Client: The target's only tryptophan sits in the site I want to cover, among helices rich in charged side chains and alanines. The target is a conserved domain protein from delta proteobacterium NaphS2, possibly just one domain of it, and my binder is a nanobody.

Target: MDNLSNQVPDLIQDKKFDEAEAVCRKLLRQYPEEIDGLHRYAELYEAQGKNWDAAEYYRKAVAFAEKAGGFGKESVQSFRQKAEKLALAEKG

Starting nanobody: QVQLVETGGGLVQPGGSLRLSCTASGFDVKGSAITWYRQAPGKQRELVAVILGKEGKTNYTDSVRGRFTISRDNTKNMVYLQMNSLKPEDTAVYYCNVGFTSSWGQGTQVTVSS

Here is the predicted structure of the unmutated complex.
């Protein structure tokens, strides 16, 4: 799981967005109990300027973290702040 | 405890209007991120509108921009969604949410049909 999740930032940096999305879909399918698929998808949409799609995945990450209960309040707040910032951003 | 209750849904013909209300208790809507989402049958819940910050900045999804208006009344602790020029594709259960949380009310049904 960690090796798969860590590929996404590298693929985003290389602008290989279709490959990054394939990894995000695999994370969601194979590791639905981990936050990584939601978090990486949010980063992928953010990198593409798809701000409301990104905000929705950050909201899903907040929802996951609140339900799972193993996340610190600072991590949850970071995801929430990302969602808020992206929800107000102009579509780009 | 934080609670949001949606009201104002109903059956309306295409081109019609509705005003949805979101009644908040346990927190102040001023300075909070308040969002409206909708969920059509068989579809994922989607963000429709947001009002956020002390100044009440707003944003909308493209499919409703120019037709829907989110607003708030800080003295009544309420948020509204004014929906004009309604179309059949606006048919959904509408939810309001605070702070981008996992807590959802029962929502209010909007049905746009001839």
């Amino acid at each position: 799981m960690d090796n798969l999740s860590n590929q996404v930032p590298d693929l985003i940096q290389d602008k290989k967005f279709d490959e990054a999305e394939a990894v995000c879909r695999k994370l969601l399918r194979q590791y639905p109990e981990e936050i990584d698929g939601l978090h990486r998808y949010a980063e992928l949409y953010e990198a593409q300027g798809k701000n409301w799609d990104a905000a929705e995945y950050y909201r899903k990450a907040v929802a996951f973290a609140e339900k799972a209960g193993g996340f610190g309040k600072e991590s949850v707040q970071s995801f929430r702040q990302k969602a808020e910032k992206l929800a107000l951003a102009e579509k780009g | 405890q934080v609670q949001l209750v949606e009201t104002g849904g109903g059956l309306v013909q295409p081109g019609g209007s509705l005003r949805l209300s979101c009644t908040a208790s346990g927190f102040d809507v001023k300075g909070s991120a308040i969002t409206w989402y909708r969920q059509a049958p068989g579809k994922q819940r989607e963000l429709v509108a947001v009002i956020l910050g002390k100044e009440g900045k707003t944003n909308y999804t493209d499919s409703v921009r120019g037709r829907f208006t989110i607003s708030r009344d800080n003295t009544k602790n309420m948020v509204y969604l004014q929906m004009n020029s309604l179309k059949p594709e606006d048919t959904a259960v509408y939810y309001c949410n605070v702070g981008f949380t996992s807590s959802w009310g029962q929502g209010t049904q909007v049905t746009v049909s001839s």

Consultant: Every structure and binding outcome here is a model's prediction, with no laboratory measurement behind it. Numbering runs sequentially along each chain, without an antibody scheme. Swaps are always in the nanobody, and each variant is compared with the incumbent, the best design so far.

Client: What about V50A+S102Y? V50 in CDR2 rests against target A87, while S102 in CDR3 touches target A63 and hydrogen-bonds to target E66.

Consultant: The pair is a predicted loss. The model cannot place it reliably, so there are no new contacts to read, and either swap could be responsible.

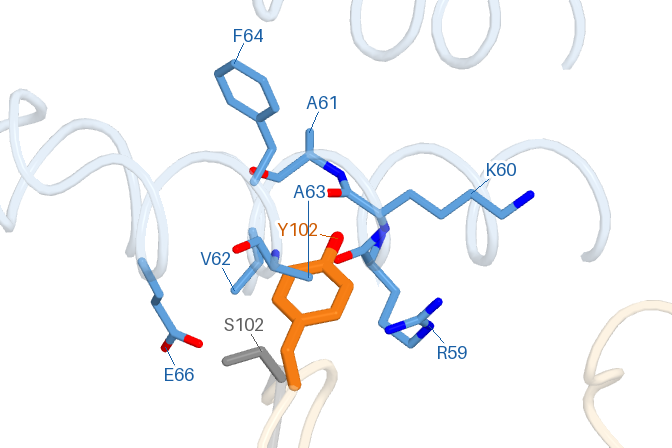
S102Y overlaid on the starting pose near target A63 and E66, with the old side chain gray, the new one orange and target residues blue. Throughout, dashed lines are the polar contacts of just the one model drawn; the discussion ignores those that don't recur across predictions.

Client: And V50F alone, putting a ring where valine meets target A87?

Consultant: That is expected to hurt. No dependable pose emerges; perhaps phenylalanine is too bulky to lie so close to the helix.

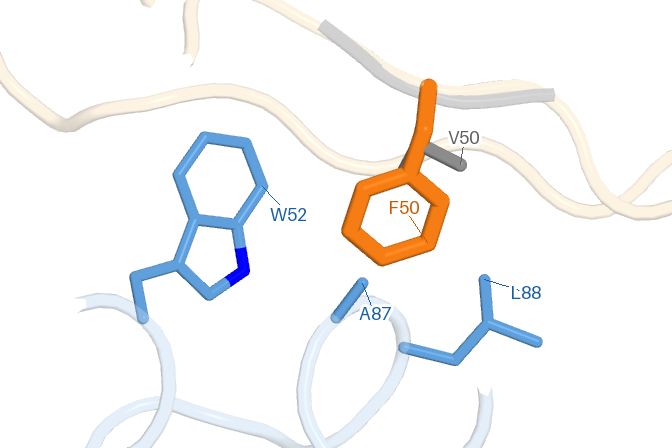
V50F overlaid near target W52, A87 and L88.

Client: G99D+F100R adds charges to CDR3. The G99 backbone hydrogen-bonds to target R80, and F100 lies against target R59, A83 and E84.

Consultant: By the model, it is less likely to bind, and its placement is uncertain. Arginine could be repelled by target R59, or losing glycine could strain the loop.

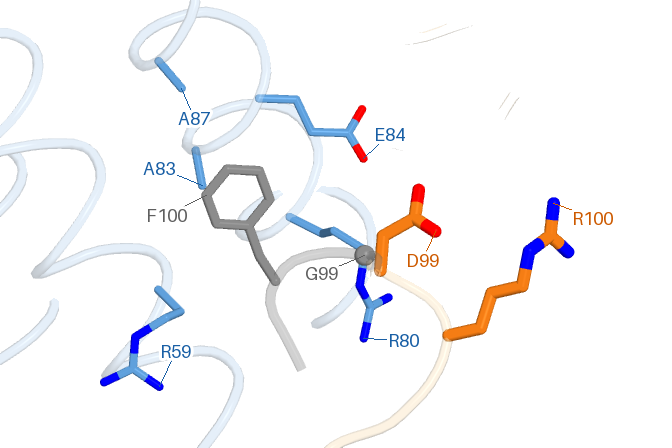
G99D+F100R overlaid near target R59, R80 and E84.

Client: Does F100L, staying hydrophobic against target R59, A83 and E84, change anything?

Consultant: It brings a predicted loss, with no trustworthy pose. I infer that the broad, flat ring covers this patch in a way leucine cannot.

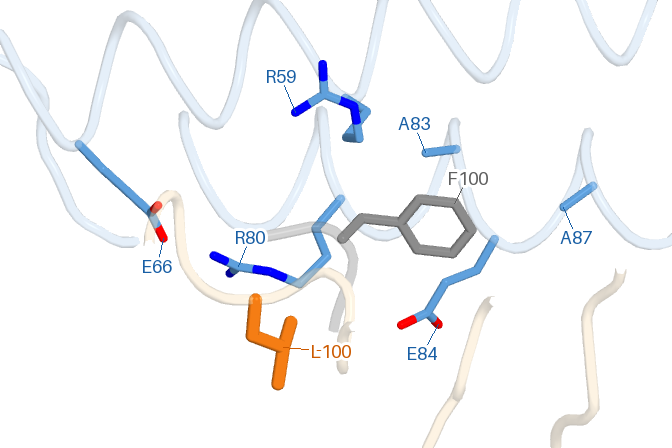
F100L overlaid near target R59, A83 and E84.

Client: How does V50D fare, at the contact with target A87?

Consultant: It is expected to hurt. The geometry is unresolved, but burying a carboxylate against alanine would strip away its water without offering a partner.

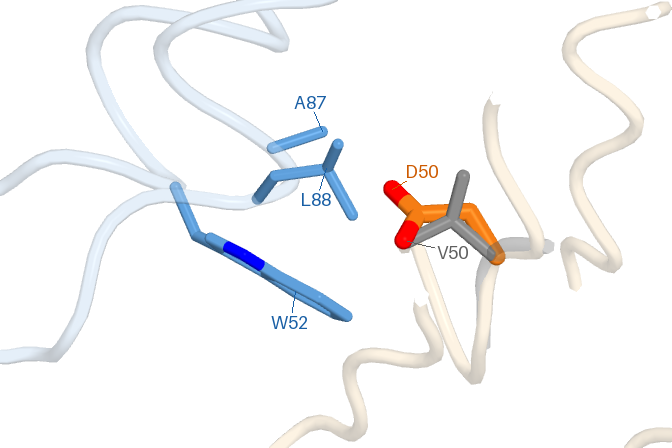
V50D overlaid near target W52, A87 and L88.

Client: Take N59R+T101Y. Binder N59 in CDR2 touches target W52 and hydrogen-bonds to the backbone of target A87 and A89. T101 in CDR3 only grazes target R59, E66 and R80.

Consultant: Binding becomes less likely, and the model finds no clear arrangement. Arginine may be too long to keep asparagine's hydrogen bonds, though the tyrosine could also be at fault.

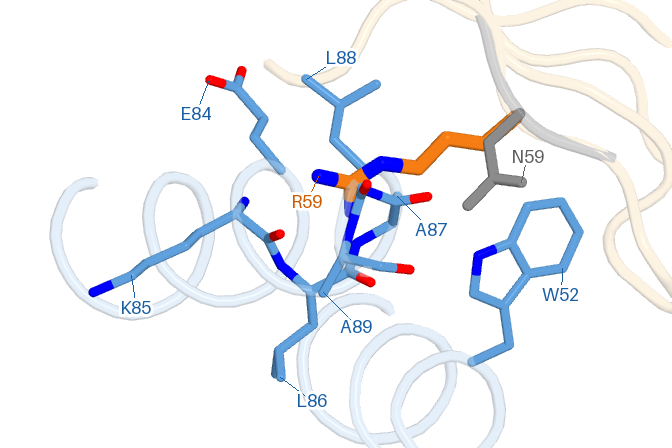
N59R overlaid near target W52, A87 and A89.

Client: What of G99Q, where the backbone bonds to target R80?

Consultant: A predicted loss, without a reliable structure. Glutamine has the same backbone atoms, so the loop may need glycine's small size or freedom to bend.

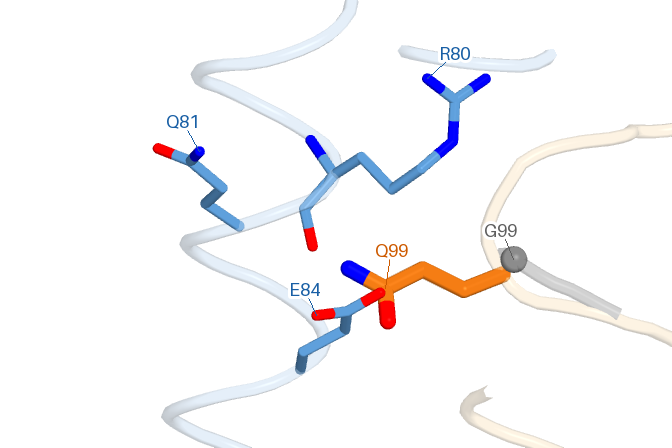
G99Q overlaid near target R80, Q81 and E84.

Client: And I34L+T101S? I34 in CDR1 has no lasting target contact, and T101 just brushes target R59, E66 and R80.

Consultant: This is a predicted gain, and both swaps enter the incumbent. L34 still makes no steady contact, but the S101 backbone hydrogen-bonds to target R59. Binder N59 picks up target L88, while framework Y37 loses target R59. Dropping threonine's methyl may let the loop settle, though L34 could contribute through internal packing.

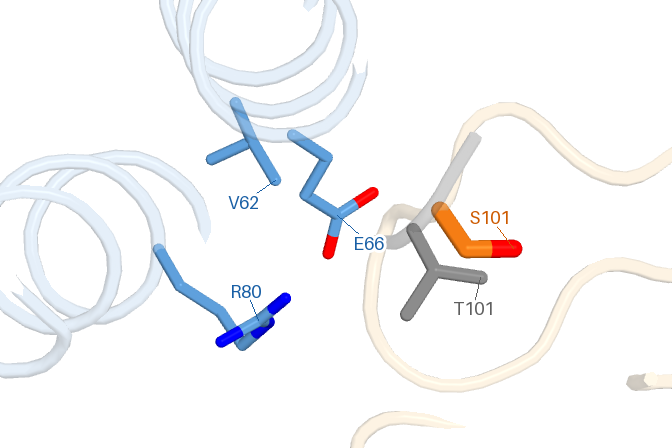
T101S beside target V62, E66 and R80.

Client: From there, what does V50G do, removing the side chain against target A87?

Consultant: The model makes it less likely to bind and leaves the pose in doubt. Glycine probably opens a gap that valine fills.

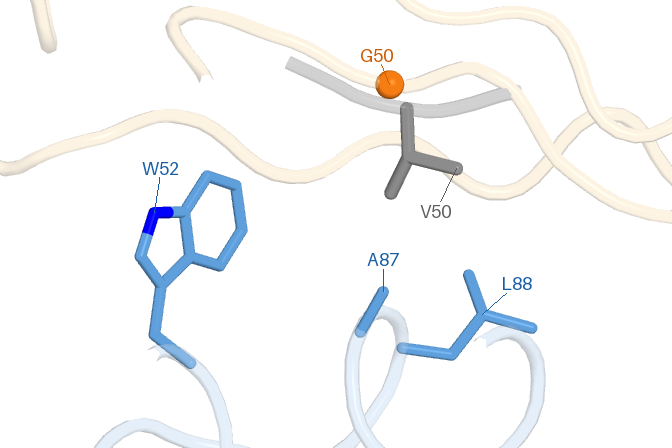
V50G beside target W52, A87 and L88.

Client: Consider L52W+T58F in CDR2. L52 leans on target E84 and L88, and T58 scarcely reaches target L88.

Consultant: The predicted loss is large. No convincing complex forms in the model; either ring might crowd the surface around target L88.

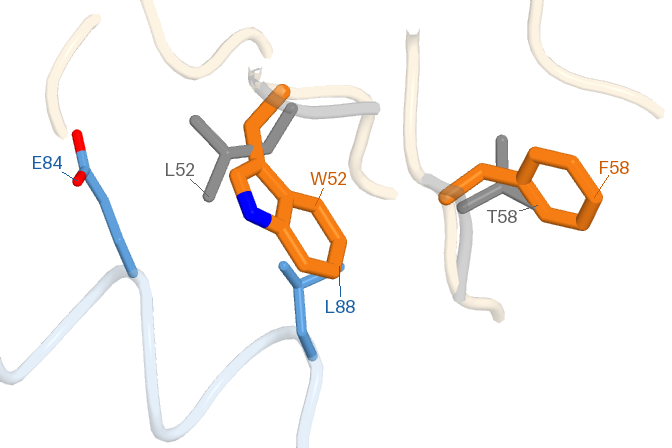
L52W+T58F overlaid near target E84 and L88.

Client: What about F100V+S101A? F100 covers target R59, A83 and E84, and S101 has its backbone bond to target R59.

Consultant: It is expected to hurt badly, with no settled pose. Losing the ring is a plausible cause, given F100L, but alanine's part cannot be separated.

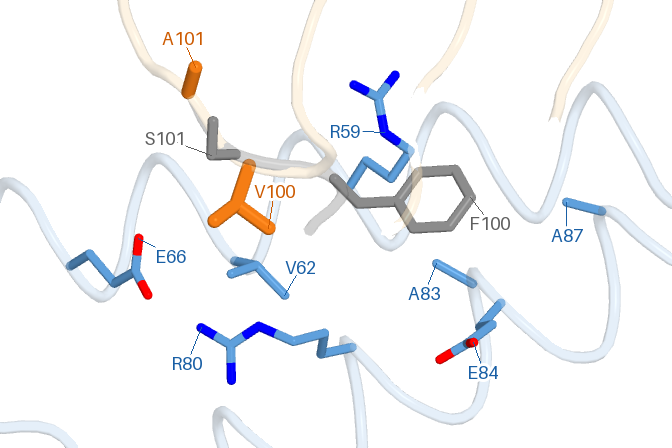
F100V+S101A beside target R59, A83 and E84.

Client: And F100L+S101Y, changing those same contacts around target R59?

Consultant: That is far less likely to bind, by the model, and cannot be placed with confidence. Tyrosine next door apparently fails to replace the missing ring and may add crowding.

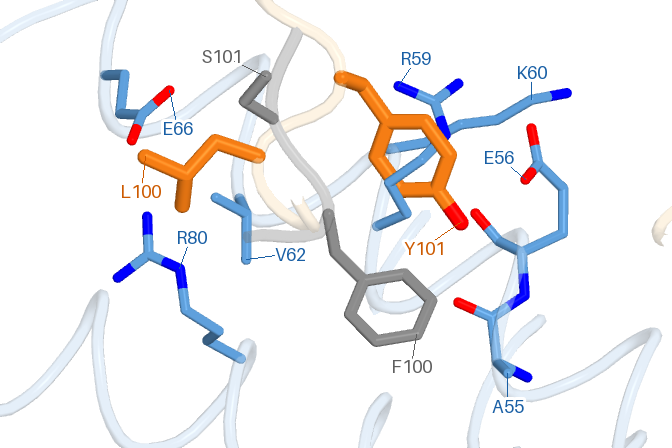
F100L+S101Y overlaid near target R59, V62 and E66.

Client: How about N59S+F100N? Binder N59 touches target W52 and L88 and bonds to the backbone of target A87 and A89; F100 spans target R59, A83 and E84.

Consultant: A large predicted loss follows, leaving no contacts to trust. Serine may fall short of the target backbone, and asparagine lacks the ring's nonpolar face. Either could account for it.

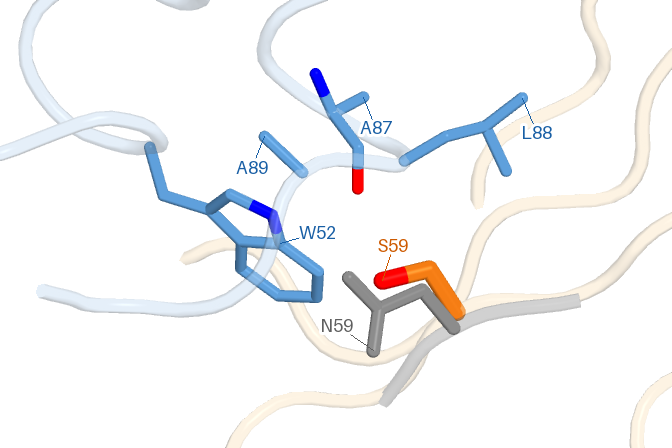
N59S overlaid near target W52, A87, L88 and A89.

Client: What happens with V50W, where valine faces target A87?

Consultant: It is expected to hurt greatly, and the pose is uncertain. With phenylalanine, aspartate and glycine also losing, this looks like a snug space for a modest hydrophobic group.

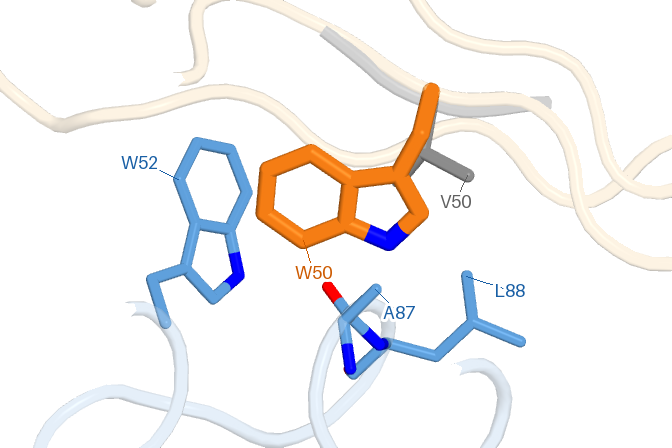
V50W overlaid near target W52, A87 and L88.

Client: And S101D, at the residue whose backbone bonds to target R59?

Consultant: The model predicts a large loss and offers no firm geometry. Despite that arginine, target E66 is also nearby and may repel the aspartate.

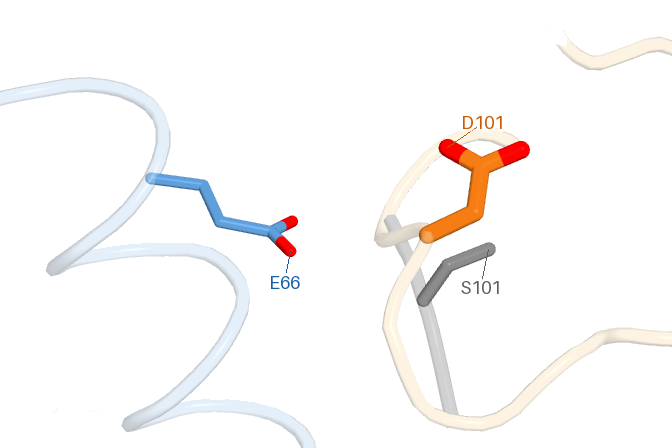
S101D overlaid near target E66.

Client: What about L52S, replacing the leucine against target E84 and L88?

Consultant: That gives a large predicted gain and joins the incumbent. S52 hydrogen-bonds to target E84, as does the backbone of binder G53. V50 now reaches target L88, and F100 reaches target A87. A small hydroxyl probably suits the glutamate better than leucine does, while letting the surfaces draw closer.

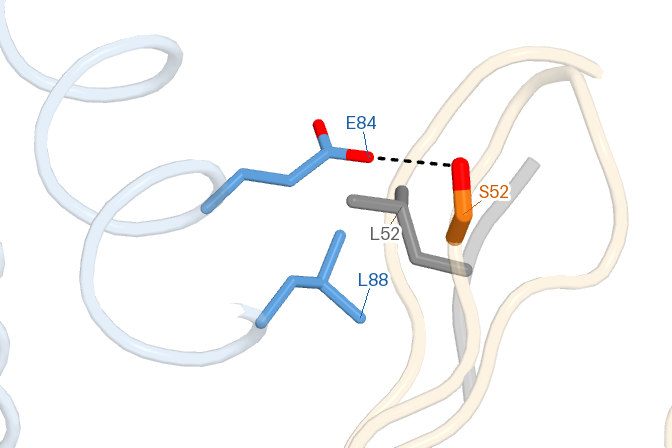
L52S beside target E84 and L88.

Client: And S102G? That serine touches target A63 and bonds to target E66 through both backbone and side chain.

Consultant: It is expected to help, so it is carried forward. G102 keeps only the backbone bond to target E66, so the contacts do not explain the gain. Glycine may allow a more relaxed loop.

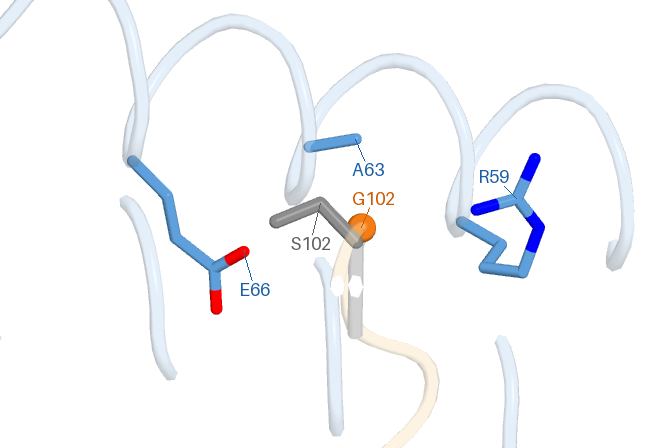
S102G beside target R59, A63 and E66.

Client: Which design comes out best overall?

Consultant: The one carrying I34L+L52S+T101S+S102G. By the model, it is far more likely to bind than the start, and its interface is confidently predicted.

Final nanobody: QVQLVETGGGLVQPGGSLRLSCTASGFDVKGSALTWYRQAPGKQRELVAVISGKEGKTNYTDSVRGRFTISRDNTKNMVYLQMNSLKPEDTAVYYCNVGFSGSWGQGTQVTVSS

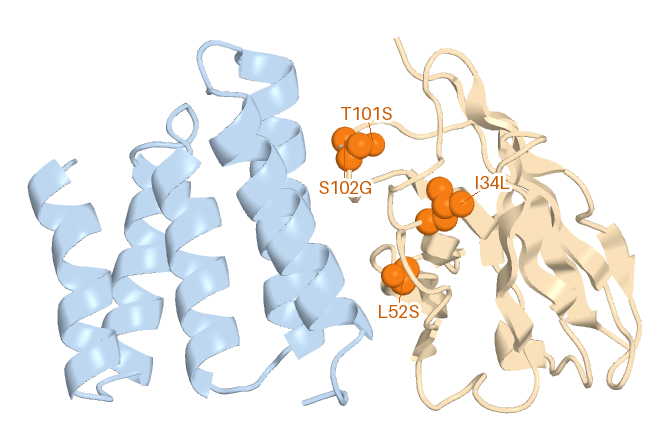
The whole final complex, target pale blue and binder pale orange, with side chains changed from the start as orange spheres.

Client: So what does this target want from a binder?

Consultant: The predictions favor a fitted nonpolar center: aromatic F100 over target R59, A83, E84 and A87, and compact V50 against target A87 and L88. Binder L47, N59 and T61 meet target W52, with that asparagine also bonding to the target backbone. Binder A33, K57 and W104 rest on target E84, L88 and R59, respectively.

Around that center, they favor small residues that make hydrogen bonds. Binder S52 and G53 pair with target E84, while the backbones of binder G99, S101 and G102 engage target R80, R59 and E66.

In the binder, they argue against giving up the ring at 100, putting aromatics, aspartate or glycine at 50, adding a side chain at 99, or placing aspartate at 101. Replacing N59 or adding rings at 52, 58, 101 or 102 also looks unfavorable, though that evidence comes only from paired swaps.